Side-chain preferences of a minibinder against a Chitinophaga DinB superfamily protein

The target, a DinB superfamily protein from Chitinophaga or possibly one domain of it, has the sequence: MSAAIKIIRRSREQLVELIDRTSVNQLNKIPQGFRNNIIWNIGHLLVALEGITYRRAGLPLNVDPVLVTRYGKGSIPAGDTDENEIAEIKSLLVSSIDCIEVCYMREGFANYTPWTTSQGFELPDIDAALAFGAYHEGLHSNCIDTLLKFIQ

The starting design is a 65-residue minibinder: SRLRRLEGWKKRTRANVKRQIAEVKAELAKDPDNKIDQLELRVLRAKLAEAEYWLAIVRAQIAAS

Predicted complex (target, then binder):
């Protein structure tokens, strides 16, 4: 199994634990001076990884289009994420990695379309994409850690 | 409506997962020790349970609206 997939999976497990110990109100809070909240960062990790894996390989995403619209790049919270959607995001955090792992093991990302992120990361194949995915988990985990300091 | 579109998506997901489960089970019948097929079947069963659960939630929300 890819080292990047293992790292991402552990990050997702930590996010599940965070959701379990954080109220709906805290997950949705946008502190003074911030543009988003904890649940947006979590949902963003979920949908962004689908884009940099499945979409770039010409495959359909494994998340509902509603989630892509609400949490995709360039979005901001347009209202509270309700308890049902939080619970759905929570279950998808790990199950989405299981799906990516199966697809990876079957060489399903073989037709990956090379691209360069807006930050200049060159992603020529699925292995580079997954390595970037692990880095991206860290960026948003740090955003979440910062938000946590300002909600209590 | 937004809930009706979401219901449609959940129904299609459930149907797709059911087809994938049937295919993987047929492959496992030919080679029961295939580790990738074993893993995929476990993942697909969990995905089916998710789709069924969330379809039920959406339908309850439609009924209450």
């Amino acid at each position: 199994m890819s080292a990047a997939i293992k790292i991402i999976r552990r990050s997702r497990e930590q996010l599940v634990e965070l959701i379990d110990r954080t109220s709906v109100n805290q997950l949705n809070k946008i502190p003074q001076g911030f543009r988003n909240n904890i649940i947006w960062n979590i949902g963003h990790l979920l949908v962004a990884l689908e884009g940099i894996t499945y979409r770039r390989a010409g495959l359909p995403l494994n998340v509902d289009p509603v989630l892509v619209t609400r949490y995709g790049k360039g979005s901001i919270p347009a209202g509270d994420t309700d308890e049902n959607e939080i619970a759905e995001i929570k279950s998808l955090l790990v199950s989405s990695i299981d799906c990516i792992e199966v697809c990876y093991m079957r060489e399903g990302f073989a037709n990956y379309t090379p691209w360069t992120t807006s930050q200049g990361f060159e992603l020529p194949d699925i292995d580079a994409a997954l390595a970037f995915g692990a880095y991206h988990e860290g960026l948003h985990s740090n955003c979440i850690d910062t938000l946590l300091k300002f909600i209590q | 409506s937004r809930l009706r579109r979401l219901e449609g998506w959940k129904k299609r997901t459930r149907a797709n997962v059911k087809r994938q489960i049937a295919e993987v089970k047929a492959e496992l019948a030919k080679d029961p020790d295939n580790k990738i097929d074993q893993l995929e079947l476990r993942v697909l069963r969990a995905k089916l349970a998710e789709a069924e659960y969330w379809l039920a939630i959406v339908r309850a929300q439609i009924a209450a609206s």

The site on the target comprises loop residues Val63, Asp64 and Asp82, with helical surface at Pro65, Val66 and from Asn84 to Arg106. The binder's first helix lies near target Asp64, and its second runs from target Arg106 toward Asn84. All structures and outcomes here are computed, and none has been checked by experiment. Each mutant is compared with the working design, the best one up to that point.

1. The first mutant changes binder valine 43 to isoleucine and lysine 47 to methionine. Val43 sits against target Asp98, Cys99 and Val102, while Lys47 hydrogen-bonds to target Asn62. Predicted affinity is far lower, and the starting design stays. The complex cannot be modelled reliably, so crowding at position 43 and a lost hydrogen bond at 47 both remain conjectures.

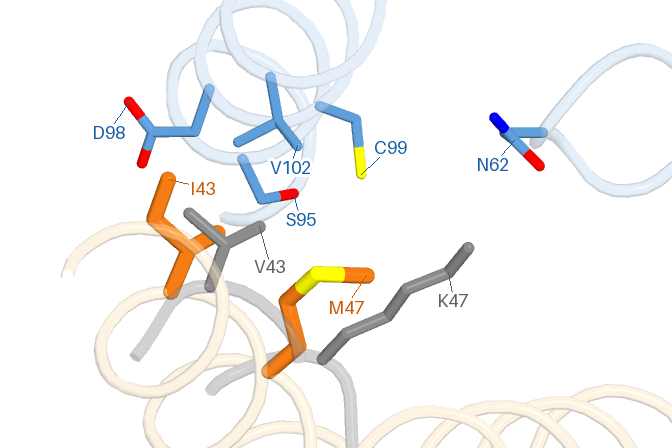
Valine 43 to isoleucine and lysine 47 to methionine near target Asn62, Asp98, Cys99 and Val102, with old side chains gray, new ones orange and target residues blue. These views use one predicted model apiece and draw its polar contacts as dashes; the text follows the consensus of the predictions, so the two can differ.

2. Binder threonine 13, a first-helix residue with no persistent target contact, is changed to glutamine. Predicted affinity is about the same, and the substitution is set aside. The longer side chain only grazes target Asn62, probably too lightly to matter.

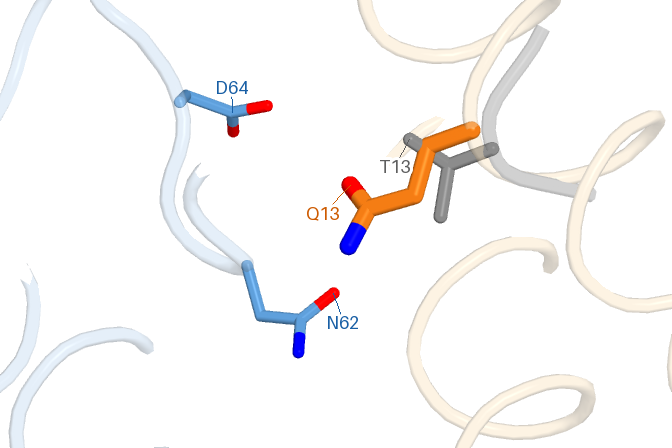
Threonine 13 to glutamine, with target Asn62 and Asp64.

3. The next substitution is lysine 10 to histidine, at a first-helix position that forms salt bridges with target Asp64 and Glu88. The mutant has higher predicted affinity and becomes the working design. His10 hydrogen-bonds to Glu88, while binder Arg5 takes up the bridge to Asp64 and leans on target Val66. Binder Arg2 pairs with target Asp82, and binder Trp54 leaves target Asn84. The benefit may come from this redistribution of charge pairs rather than from histidine's own bond.

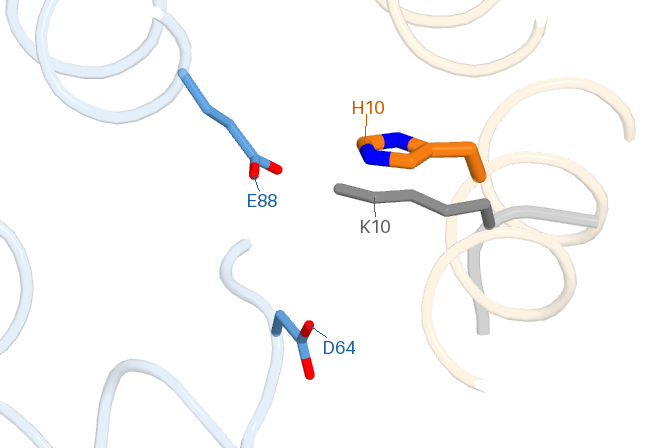
Lysine 10 to histidine, with target Asp64 and Glu88.

4. On the binder's second helix, tryptophan 54 to phenylalanine replaces a ring that rests on target Ala87 and Glu88. Predicted affinity is much higher, and Phe54 is carried forward. It keeps both contacts and adds target Ser91, suggesting that the smaller ring seats better against this helix.

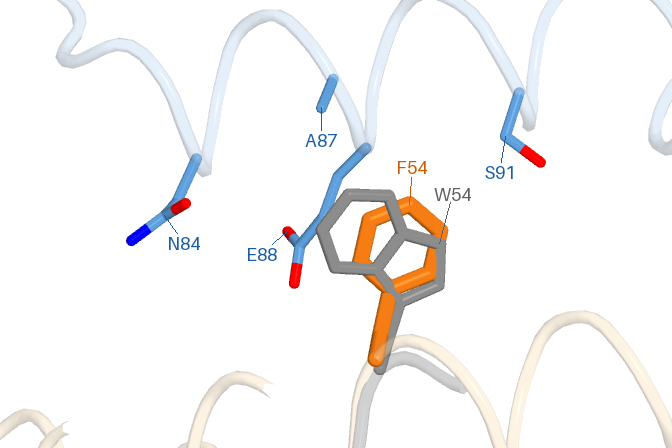
Tryptophan 54 to phenylalanine, with target Asn84, Ala87, Glu88 and Ser91.

5. Binder Glu50 now hydrogen-bonds to target Ser91 and Ser95 and also lies against the former. With glutamate 50 to lysine, predicted affinity is far lower, so glutamate stays. Lysine still touches Ser91 but makes neither bond, plausibly because it cannot accept them from serine hydroxyls as a carboxylate does. The first helix also changes its contacts, with binder Leu6 replacing Arg5 at target Asp64 and Val66.

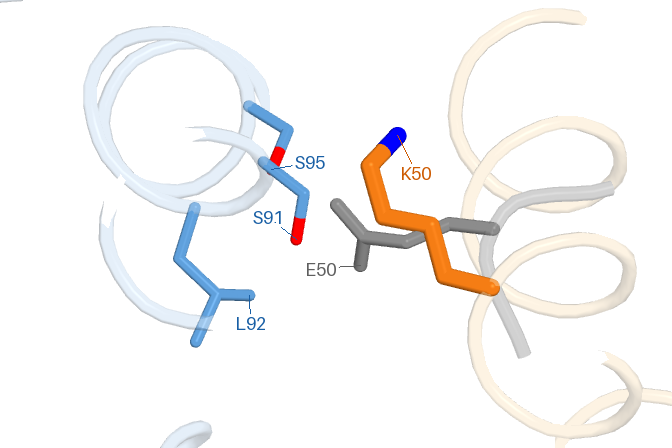
Glutamate 50 to lysine, with target Ser91, Leu92 and Ser95.

6. This mutant pairs lysine 47 to arginine with glutamine 61 to lysine. In the working design, Lys47 lies against target Cys99 and Gln61 hydrogen-bonds to target Asn84. There is no appreciable change in predicted affinity, and neither substitution is kept. Arg47 preserves the Cys99 contact, and Lys61 touches Asn84 without the bond. Both positions seem to tolerate another long polar residue, although opposing effects could cancel.

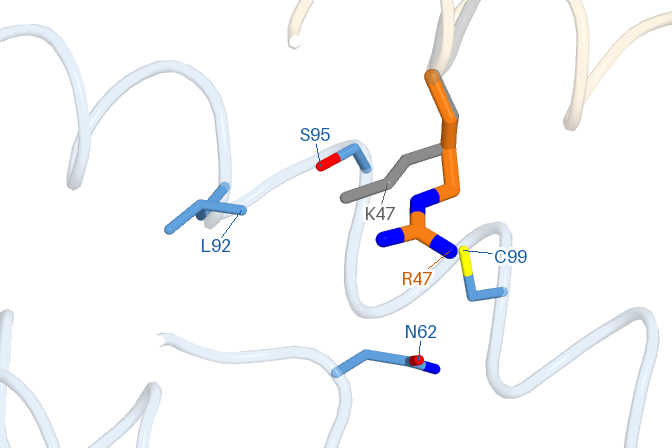
Lysine 47 to arginine, with target Asn62, Leu92, Ser95 and Cys99.

7. Phenylalanine 54 to arginine alters the binder residue covering target Ala87, Glu88 and Ser91. The result is much lower predicted affinity, and the mutant is dropped. Arginine hydrogen-bonds to the backbone of target Asn84 and touches Glu88, but gives up Ala87 and Ser91. Binder Arg5 also loses its partners, and binder Leu39 leaves target Met105. A flexible, charged chain appears to be a poor substitute for a flat nonpolar face here.

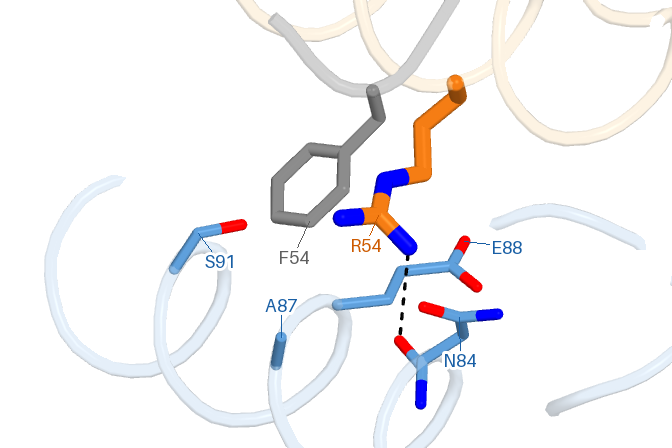
Phenylalanine 54 to arginine, with target Asn84, Ala87, Glu88 and Ser91.

8. Two binder substitutions come together, arginine 5 to tyrosine and phenylalanine 54 to tyrosine. Arg5 engages target Asp64 and Val66, and Phe54 spans target Ala87, Glu88 and Ser91. Predicted affinity is far lower, leaving the working design unchanged. Tyr5 finds no lasting partner. Tyr54 hydrogen-bonds to the backbone of Ala87 and Glu88 but packs only against Glu88. The lost salt bridge, the reduced packing or both could be responsible.

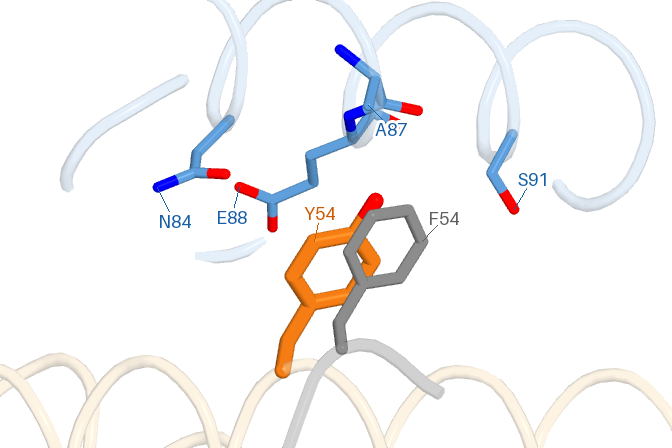
Phenylalanine 54 to tyrosine, with target Asn84, Ala87, Glu88 and Ser91.

9. Threonine 13 to glutamine returns, now with isoleucine 57 to valine. Binder Thr13 has no regular partner, and Ile57 only brushes target Asn84. Predicted affinity is higher, and both substitutions enter the working design. Gln13 makes no consistent contact, whereas Val57 settles against Asn84. The neutral result for glutamine in mutant 2 points toward position 57, but it comes from a different background, and valine is not tested alone.

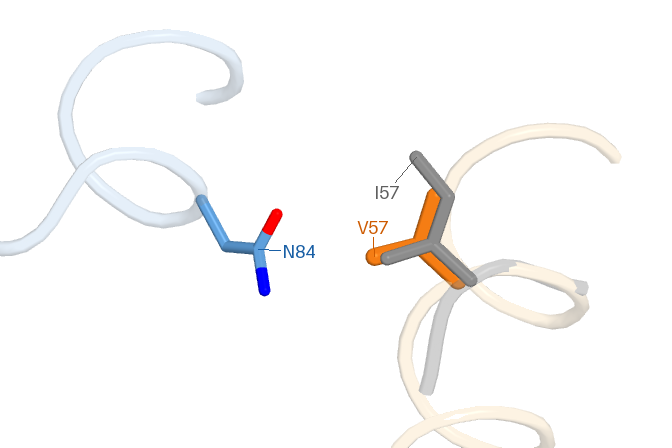
Isoleucine 57 to valine, with target Asn84.

10. Glutamate 50 to leucine puts a nonpolar residue where the binder hydrogen-bonds to target Ser91 and Ser95. This mutant has far lower predicted affinity and is discarded. Like lysine, leucine touches Ser91 without bonding to either serine. Binder Arg5 again loses its contacts, and His10 loses its bond to target Glu88. The two substitutions together suggest that the serines need a hydrogen-bond acceptor, which may also help hold the binder in register.

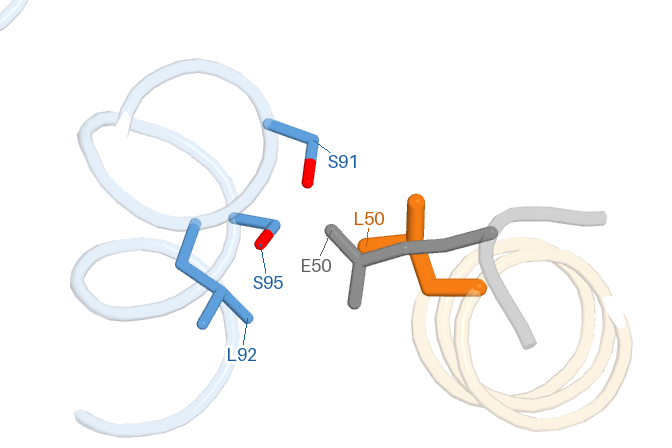
Glutamate 50 to leucine, with target Ser91, Leu92 and Ser95.

11. Early in the binder's second helix, Glu40 touches target Val102 and forms a salt bridge with target Arg106. Glutamate 40 to aspartate leaves predicted affinity essentially level and is not adopted. The shorter acid keeps both interactions and also packs against Arg106, so exact length seems unimportant.

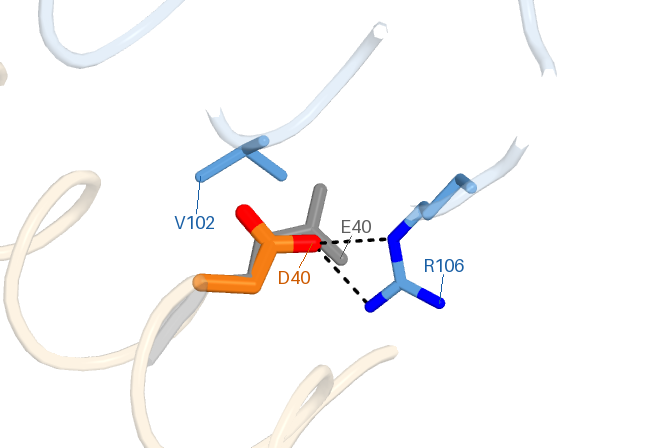
Glutamate 40 to aspartate, with target Val102 and Arg106.

12. Leucine 39 to methionine changes the neighbouring binder residue, which rests on target Val102 and Met105. Predicted affinity is similar, and leucine remains. Methionine reaches the same two residues, as might be expected of a hydrophobic side chain of comparable size.

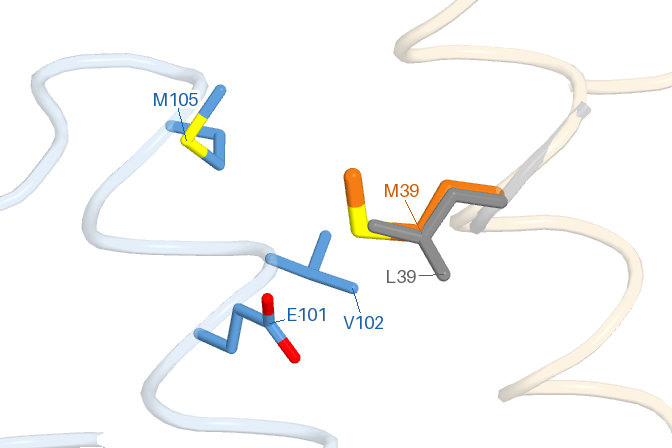
Leucine 39 to methionine, with target Glu101, Val102 and Met105.

13. Glutamate 40 to valine revisits the binder's contact with target Val102 and its salt bridge to Arg106. Here predicted affinity is lower, and glutamate is retained. Valine touches both residues but cannot pair with the arginine's charge, and distant binder Val57 loses target Asn84. Since aspartate is tolerated, the negative charge is probably what matters.

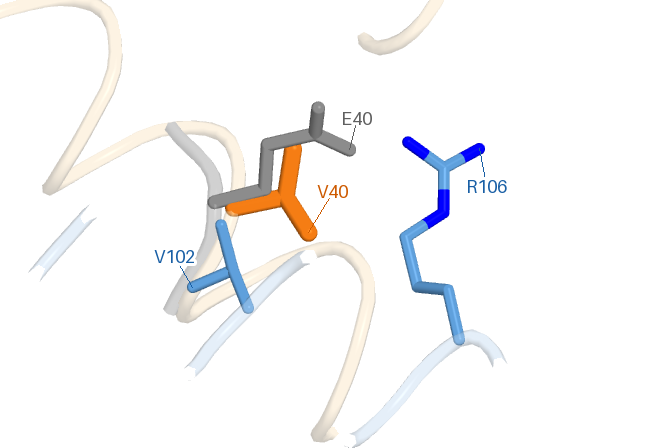
Glutamate 40 to valine, with target Val102 and Arg106.

14. Valine 57 to alanine trims the binder side chain lying against target Asn84. Predicted affinity hardly moves, and valine stays. Alanine loses the contact, while binder Gln61 packs against Asn84 and perhaps compensates. Any advantage of valine over isoleucine may therefore owe more to reduced bulk than to its own contact.

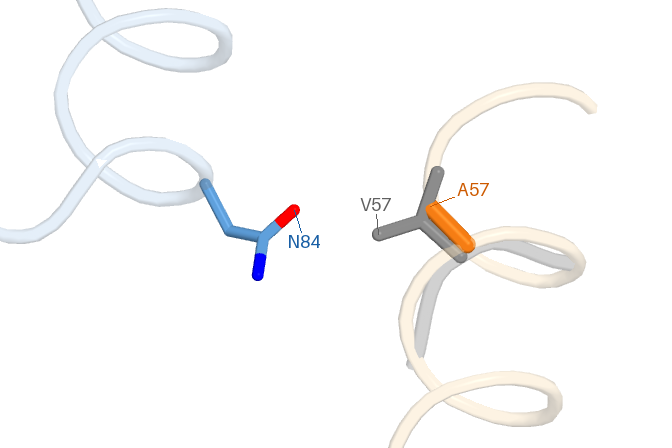
Valine 57 to alanine, with target Asn84.

15. Arginine 2 to histidine is combined with phenylalanine 54 to glutamine. Binder Arg2 now only skims target Asp82, while Phe54 covers target Ala87, Glu88 and Ser91. Predicted affinity is much lower, and neither substitution is taken up. His2 has no stable contact, Gln54 retains only Glu88, and binder Arg5 and His10 lose their interactions. The resemblance to mutant 7 implicates the missing ring, though the two substitutions are not separated.

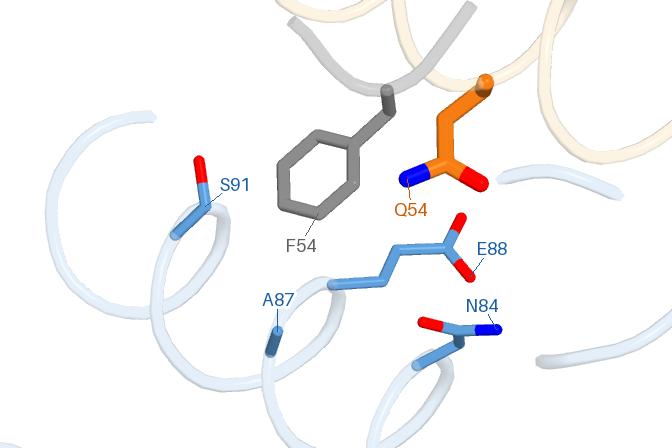
Phenylalanine 54 to glutamine, with target Asn84, Ala87, Glu88 and Ser91.

16. Valine 43 to proline alters the second-helix residue set against target Asp98, Cys99 and Val102. Predicted affinity is far lower, and valine is kept. No trustworthy bound arrangement emerges, so contacts offer no explanation. Proline lacks a backbone amide hydrogen and may distort the helix.

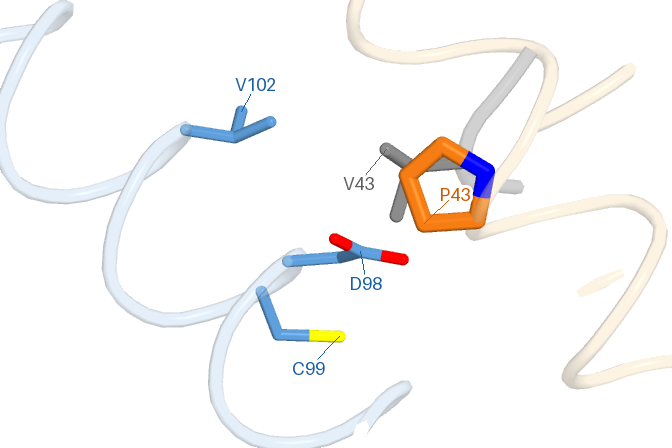
Valine 43 to proline, with target Asp98, Cys99 and Val102.

The best design overall is mutant 9, which carries His10, Gln13, Phe54 and Val57. Its interface is modelled with confidence, and its predicted affinity is far higher than that of the starting design.

Its sequence is: SRLRRLEGWHKRQRANVKRQIAEVKAELAKDPDNKIDQLELRVLRAKLAEAEYFLAVVRAQIAAS

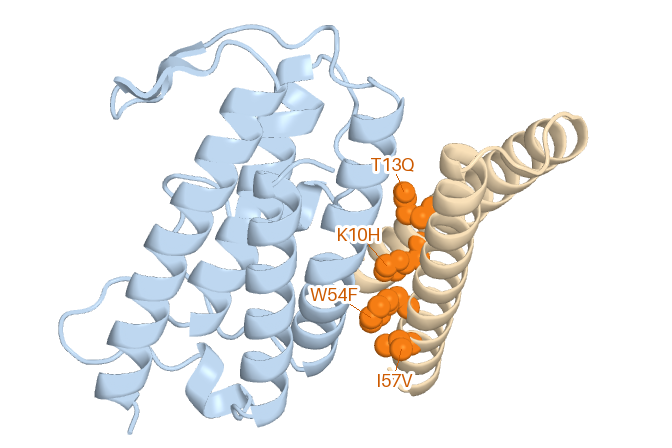
The final complex, with the target pale blue, the binder pale orange and side chains that differ from the start as orange spheres.

The predictions favor a binder anchored by its second helix, with phenylalanine at 54 over target Ala87, Glu88 and Ser91, glutamate at 50 bonding to target Ser91 and Ser95, and valine at 43 against target Asp98, Cys99 and Val102. Position 40 wants an acid of either length for target Arg106. Position 39 accepts leucine or methionine against target Val102 and Met105, and position 57 takes valine or alanine near target Asn84. On the first helix, histidine is preferred to lysine at 10, facing target Glu88, with binder Arg5 pairing with target Asp64. Binder Trp9, Ile36 and Asp37 also make contacts but are never varied.

The predictions argue against tryptophan or arginine at 54, lysine or leucine at 50, valine at 40 and proline at 43. Tyrosine or glutamine at 54, and isoleucine at 43, also merit caution, though each appears only alongside a second substitution.